The target is a putative restriction endonuclease domain-containing protein from unclassified Acidobacteriota.

Target sequence: MEGAPERVRMTYDDLLALPDDGLRHELIDGEHFVSPSPGSAHQLIVGNLYLQIATFLREHPMGVVMLAPFDIVISRYDVVEPDLIYFSSERFKTTVGEKNAQGPPDLAIEVLSPSTRRRDEILKRRLYERSGVAEYWVVDPEIETIKVYVVQDGKYRLASELSREYEAMLSTPLLPGLTVPLAAVFQLP

Starting binder: MSSEERYKELEEEAKELLEASKSMTTSEKIKEVLDMLNRLLEIKSDDFEAFVKVAKEALKILAPYPALREHLFKRNIERYKEQR

In silico complex, binder last:
Amino acid sequence: MEGAPERVRMTYDDLLALPDDGLRHELIDGEHFVSPSPGSAHQLIVGNLYLQIATFLREHPMGVVMLAPFDIVISRYDVVEPDLIYFSSERFKTTVGEKNAQGPPDLAIEVLSPSTRRRDEILKRRLYERSGVAEYWVVDPEIETIKVYVVQDGKYRLASELSREYEAMLSTPLLPGLTVPLAAVFQLP
Amino acid sequence: MSSEERYKELEEEAKELLEASKSMTTSEKIKEVLDMLNRLLEIKSDDFEAFVKVAKEALKILAPYPALREHLFKRNIERYKEQR
Repeated sequence: MEGAPERVRMTYDDLLALPDDGLRHELIDGEHFVSPSPGSAHQLIVGNLYLQIATFLREHPMGVVMLAPFDIVISRYDVVEPDLIYFSSERFKTTVGEKNAQGPPDLAIEVLSPSTRRRDEILKRRLYERSGVAEYWVVDPEIETIKVYVVQDGKYRLASELSREYEAMLSTPLLPGLTVPLAAVFQLP
Repeated sequence: MSSEERYKELEEEAKELLEASKSMTTSEKIKEVLDMLNRLLEIKSDDFEAFVKVAKEALKILAPYPALREHLFKRNIERYKEQR
């Protein structure tokens, strides 16, 4: 039984109605966000992590890692473009289409920047949690850490917080056998 | 306060917001318009003409985005009719 009228919120159709400005546009619970073009450190860190995962997948084909921009349509009110996304082969087949994905990935990865910090640490964490994204990695270039959230009983717990300072190695049951040194992730020219 | 007074207040607020919107980002404009449209829906009244007038005033903020403006206007009208 519906009590109060549904609020007017921005939807994916509304997002598509905006002119193309070359920037990243996202919706979280119908709230619209625009991100500026990332800086060089952000791009290089995304690229370093992509290379580690993509090289692993070439030798161990079990899924697909993708880079932004690519729209992940979790609901009509929740449309995000994570820096990196991983889909198992089976989820890729059922979820990823030509223009967007219709449903959550197995793994979402965000590399923090000053303009997106609250969105990534709070809003996106809550979205991925309620959407059942198995793992969420938050990569902080400023302190060279990676926080790994894993879903347990429908809720995220912080499974680990890895630091380059302690020569940490990143692994996940989503990609059995993958080992990524944080030094390799955060290495800049 | 009467519904007529509330519509008048929101209409004046929308006019002030339109001027302030010249310094807003696209996301800020959208957020303010959505806030106005939802506050308008909270007014319990059968005065459809007054509702439409205020909705159109708020949506002037999105004049550079005619497709988005049309989408939101239609959705706002739909929501109005659903609560009646």

All structures and binding effects described here came from computation, not from experiment.

## Design 1: L41M + Y65I

The model rated L41M + Y65I far less likely to bind than the starting binder, which remained the template. M41, in helix 2, only grazed target V8, as leucine had. In the binder's loop, I65 lay against target L18 and P19, like the tyrosine before it. The losses appeared elsewhere: binder S27 and I30 stopped packing against target H32, and binder K31 lost its salt bridge to target E31. Helix 2 may have shifted, but neither swap can be singled out.

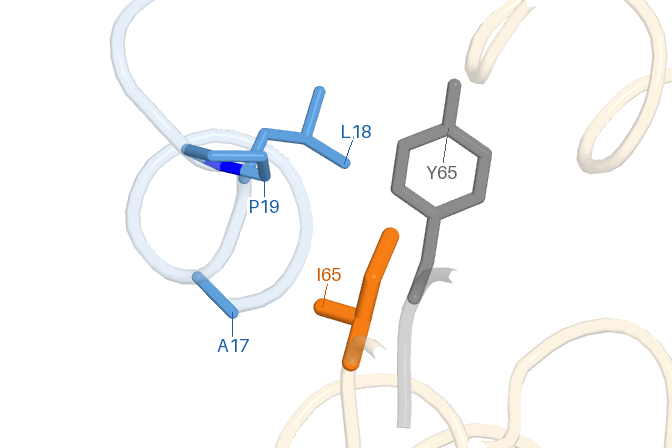
Y65I beside target A17, L18 and P19, with the old side chain gray, the new one orange and target residues blue. The close-ups each come from a single predicted structure, whose polar contacts are dashed; only those that persist from model to model count as bonds in the text.

## Design 2: A67Q + N76S

With A67Q + N76S, predicted binding became more likely, and this design became the template. Both positions lie in helix 4. Before and after the swaps, position 67 only brushed target A17 and position 76 only brushed target V8. Binder K31 even lost its salt bridge to target E31, so the contacts do not explain the gain.

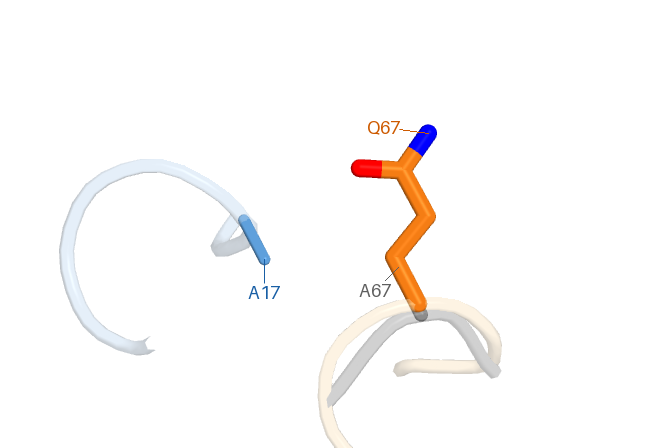
A67Q next to target A17.

## Design 3: S27V + L68R

S27V + L68R left the binder far less likely to bind, by the model, and both swaps were dropped. No reliable bound arrangement emerged. In the template, S27 of helix 2 had hydrogen-bonded to both the backbone and the side chain of target H32, while L68 of helix 4 had rested against target D14. Valine has no hydroxyl for such bonds, and arginine puts a long, charged chain in place of a compact, nonpolar one. Either could have been responsible.

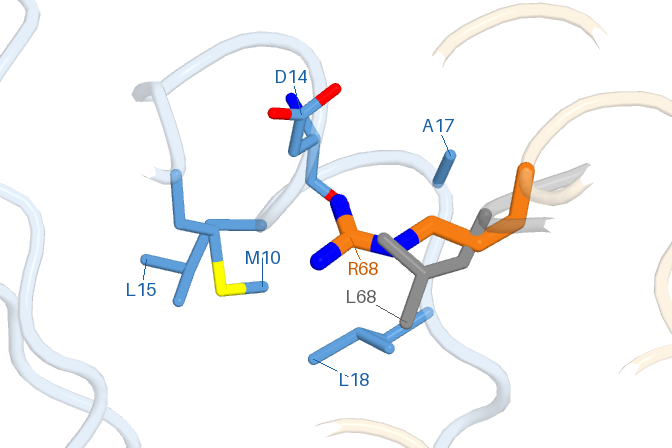
L68R with target M10, D14, L15, A17 and L18.

## Design 4: I30V + R75F

For I30V + R75F, the predicted chance of binding fell steeply, so the template stood. I30, in helix 2, had leaned on target M10 and H32, but the shorter valine hardly reached M10. R75, in helix 4, had packed against target V8, hydrogen-bonded to the backbone of target R9 and formed a salt bridge with target D14. Phenylalanine lay against V8 and R9 but could supply neither polar interaction. Both swaps removed contacts, so both may have contributed.

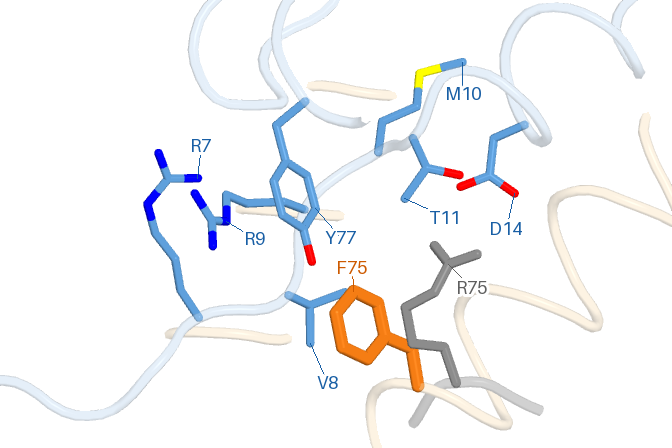
R75F among target R7, V8, R9, M10, T11, D14 and Y77.

## Design 5: S27D + R75V

The pair S27D + R75V was much less likely to bind, by the model, and was set aside. D27 still touched target H32, but traded serine's hydrogen bonds there for packing and a backbone hydrogen bond at target V34. V75 kept only the contact with target V8, and binder R79 lost its salt bridge to target E6. Binder Q67 and H71 gained packing against target A17 and D14, respectively, which apparently could not make up for the lost polar interactions.

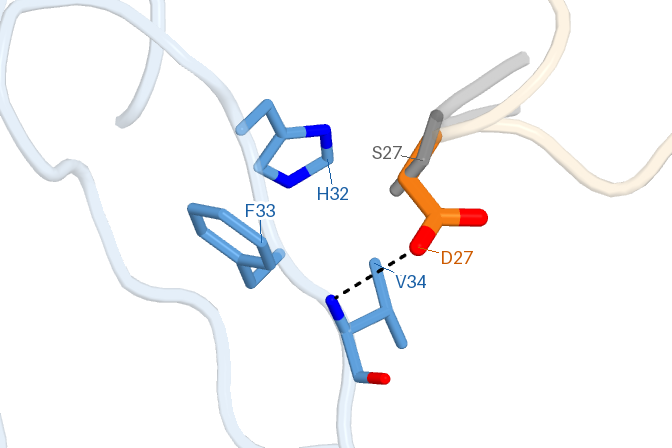
S27D alongside target H32, F33 and V34.

## Design 6: T26E + H71N

T26E + H71N made binding more likely in the model and gave a new template. In helix 2, T26 had scarcely reached target L18 and H32, whereas the longer glutamate packed against both, despite bringing its negative charge near target D21. In helix 4, N71 preserved histidine's hydrogen bond to target D14 while giving up packing against target D13. The salt bridge from binder K31 to target E31 returned, and binder Q67 settled against target A17. Closer packing is a plausible explanation, though the credit belongs to the pair.

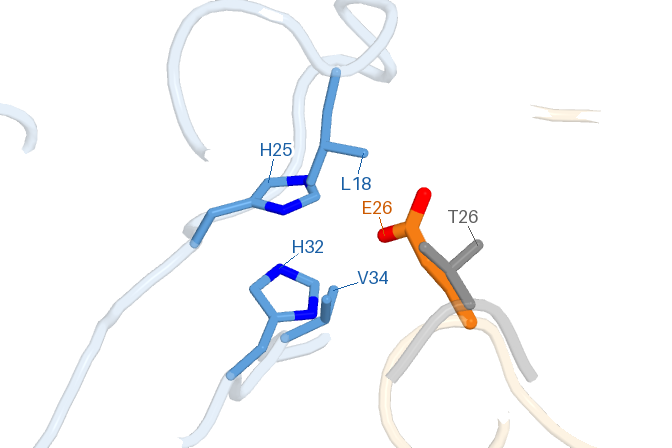
T26E near target L18, H25, H32 and V34.

## Design 7: I30F

On its own, I30F was more likely to bind, by the model, and it joined the template. Phenylalanine kept isoleucine's contacts with target M10 and H32 and also reached target L18. Binder L34 and L68 now met target M10 too, while binder E26 and Y65 lost their packing against L18, and binder R79 left target V8. As a lone swap, F30 can take the credit. Its broad ring probably filled the largely nonpolar space between M10, L18 and H32 better than a branched chain could.

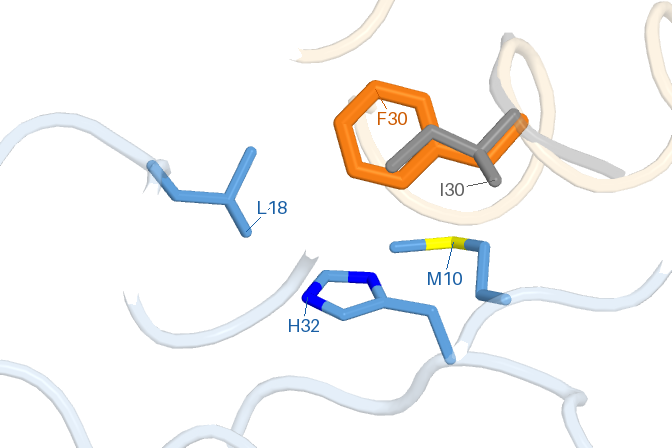
I30F with target M10, L18 and H32.

## Design 8: E26Q + L68P

The model judged E26Q + L68P far less likely to bind, and neither swap was kept. Q26 looked favorable locally: it removed the like-charge pairing with target D21, stayed against target H32, reached target L18 and hydrogen-bonded to target H25. P68, however, exchanged leucine's contacts with target M10 and D14 for one with target A17, and binder L34 also lost M10. New contacts from binder Y65 and R79 did not rescue the design. Proline lacks the backbone NH that a helix relies on, making it the likelier cause, although it was not tested alone.

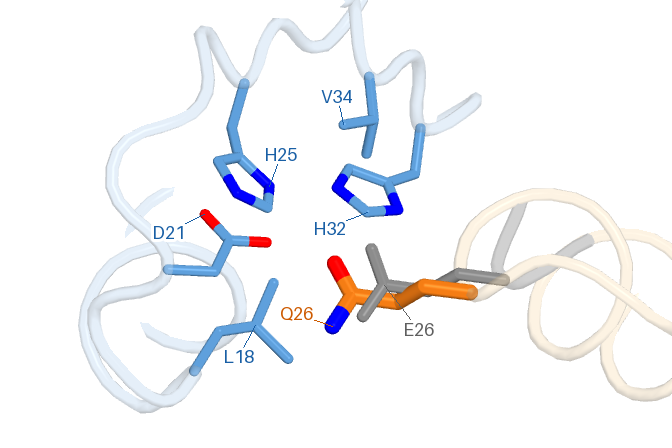
E26Q surrounded by target L18, D21, H25, H32 and V34.

## Design 9: S76W + R79I

Binding was predicted to be less likely with S76W + R79I, so the template was unchanged. Both new helix 4 side chains packed against target V8, which S76 had only skimmed. In exchange, position 79 lost arginine's packing and backbone hydrogen bond at target E6, and binder R75 lost its own contact with V8. Gathering nonpolar bulk around V8 seems to have been a poor trade for those interactions.

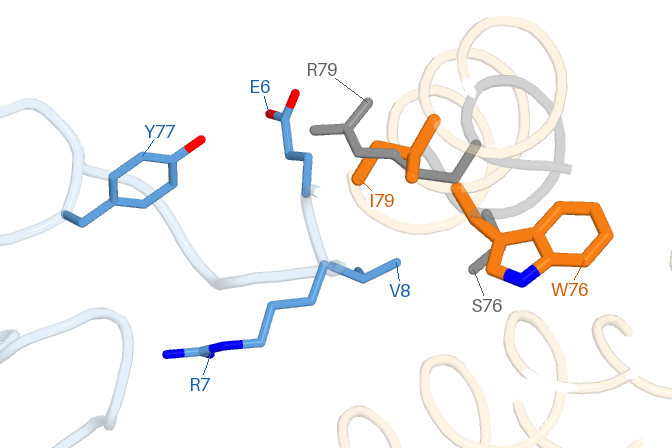
R79I and S76W beside target E6, R7, V8 and Y77.

## Design 10: S27K + L72D

S27K + L72D sharply lowered the modelled likelihood of binding and was discarded. The model could not place this binder with confidence, so there were no new contacts to read. Lysine is probably too long to reproduce serine's close hydrogen bonds to target H32. L72, in helix 4, had lightly touched target V8, R9 and D14, and an aspartate there might repel D14 or disturb the binder's own packing.

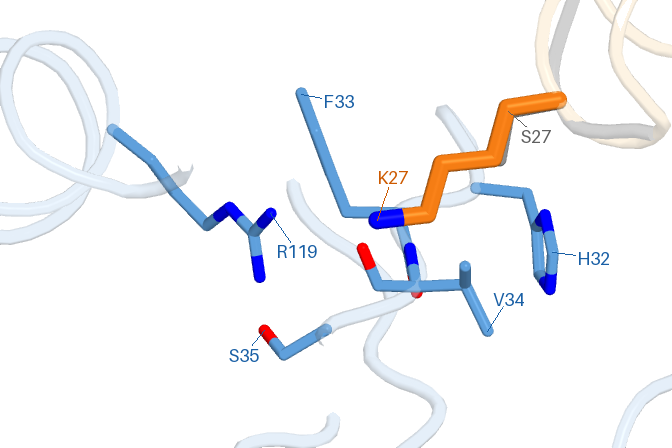
S27K laid onto the earlier design's pose, with target H32, F33, V34, S35 and R119.

## Design 11: R75S + Q83V

By the model, R75S + Q83V was less likely to bind, and the template stayed. V83, near the end of helix 4, met target P5 just as glutamine had. The short S75 barely reached target V8 and lost both the hydrogen bond to the target R9 backbone and the salt bridge to target D14. That points to position 75, in keeping with the phenylalanine and valine designs, though each carried a second swap.

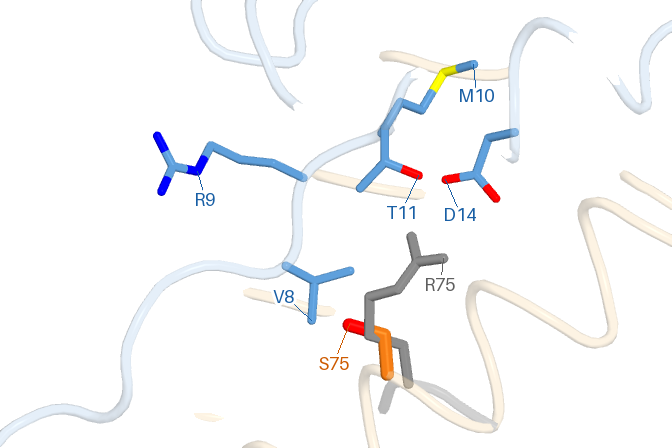
R75S facing target V8, R9, M10, T11 and D14.

## Design 12: L72M + R79E

Next, L72M + R79E came out less likely to bind in the model and was not retained. M72 packed against target M10, where leucine had made only glancing contacts nearby. E79 kept arginine's packing and backbone hydrogen bond at target E6, but now set an acid beside an acid. Binder R75 also ended up near the like charge of target R76. Less favorable electrostatics could explain the decline, though an effect of M72 cannot be excluded.

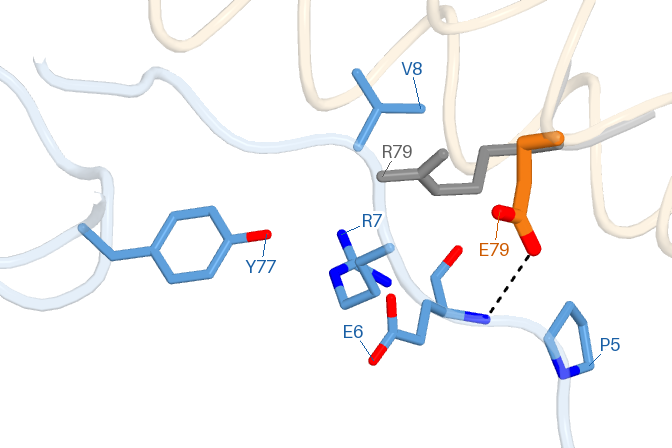
R79E with target P5, E6, R7, V8 and Y77.

## Design 13: E26H + S76T

The swaps E26H + S76T made predicted binding less likely and were left behind. H26 escaped the like-charge pairing with target D21, but lay against target V34 instead of target H32. T76 brushed target V8 as lightly as serine had. Losing H32 may have mattered, as may threonine's weaker preference for helices.

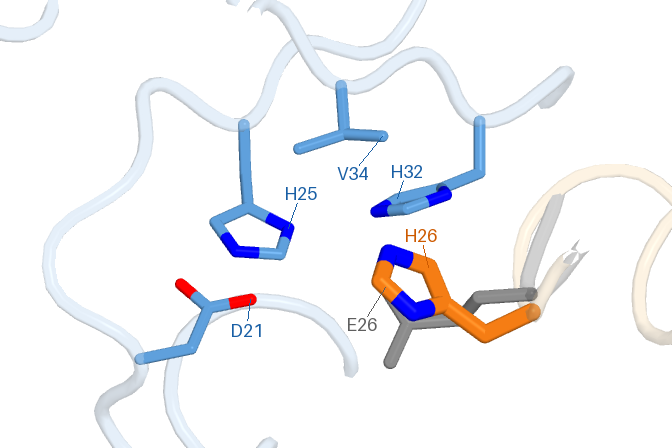
E26H near target D21, H25, H32 and V34.

## Design 14: L68I

L68I was about as likely to bind as the template, by the model, so leucine stayed. Isoleucine kept the contact with target D14 and exchanged target M10 for target L18, which binder Y65 also regained. This position evidently tolerated a change of shape when size and nonpolar character were preserved, something neither arginine nor proline had offered.

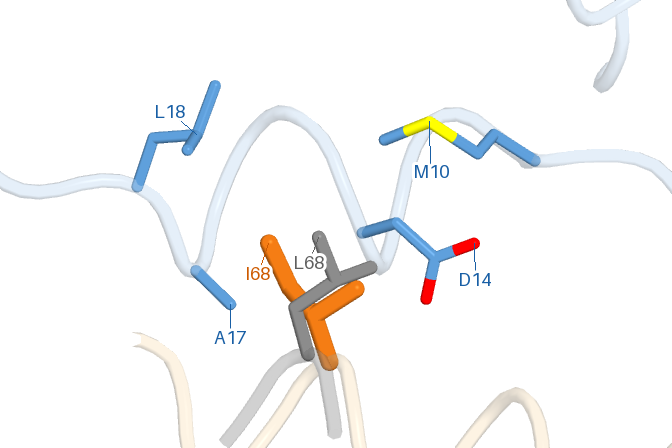
L68I beside target M10, D14, A17 and L18.

## Design 15: E26K + L72F

With E26K + L72F, the model found binding less likely, and the template held. K26 turned the like-charge pairing with target D21 into a salt bridge and packed against target H32 and V34. F72 reached target M10, while binder L34 lost its contact there. The ring may have disturbed packing around M10, but the swaps cannot be separated. An attractive new salt bridge did not guarantee a better design.

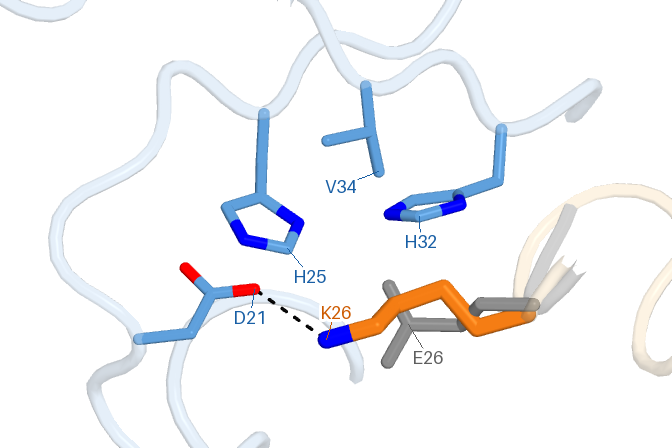
E26K among target D21, H25, H32 and V34.

## Design 16: F30M

The single swap F30M was far less likely to bind, by the model, and phenylalanine was retained. Methionine held on to target M10 but lost target L18 and H32. Binder E26 also came away from H32, and binder S27 lost its hydrogen bond to that residue's side chain. Binder Y65 regained target L18 and binder R79 hydrogen-bonded to the target R7 backbone, without offsetting the loss. A slim, flexible chain apparently could not replace the ring, which seems to have helped seat its neighbors against H32.

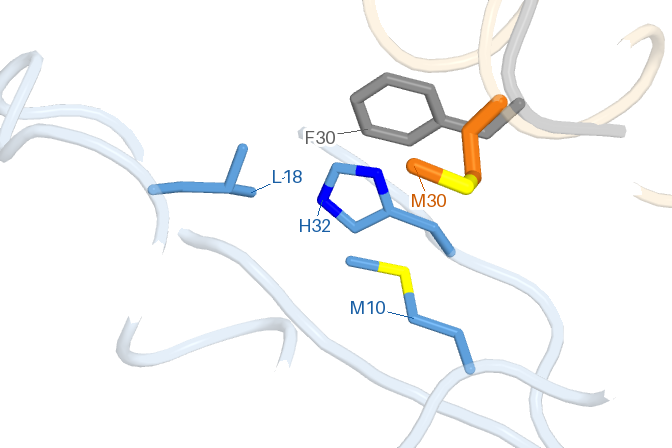
F30M with target M10, L18 and H32.

## What this target wants from a binder

The best binder was design 7, which carried T26E + I30F + A67Q + H71N + N76S and was far more likely to bind than the starting one, by the model.

Final binder: MSSEERYKELEEEAKELLEASKSMTESEKFKEVLDMLNRLLEIKSDDFEAFVKVAKEALKILAPYPQLRENLFKRSIERYKEQR

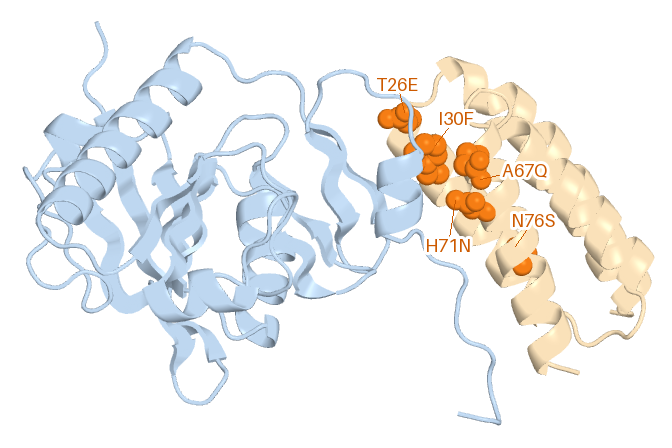
The whole final complex, with the target pale blue, the binder pale orange and the side chains that differ from the start as orange spheres.

The predictions favored an interface carried by binder helices 2 and 4. The clearest preference was at position 30, where an aromatic ring spanning target M10, L18 and H32 outperformed isoleucine and methionine in single swaps. Beside it, binder L34 and L68 added nonpolar contact with target M10, and isoleucine served about equally well at 68.

Around that patch, the predictions favored a small hydrogen-bonding serine at 27 for target H32, and an arginine at 75 to reach the target R9 backbone and D14. The best design also had N71 hydrogen-bonding to target D14, R79 against target E6, and E26 against target H32 despite the nearby acid D21. The evidence for these positions came only from paired swaps. Binder K31, paired with target E31, and binder N38, bonded to the target V8 backbone, contributed contacts but were never varied.

The predictions argued against replacing S27 or R75, shrinking position 30, or putting proline or arginine at 68. Designs that replaced L72 or R79, or enlarged S76, also fared worse. Above all, the model disfavored gaining a contact at the cost of those already made with target H32, M10 and D14.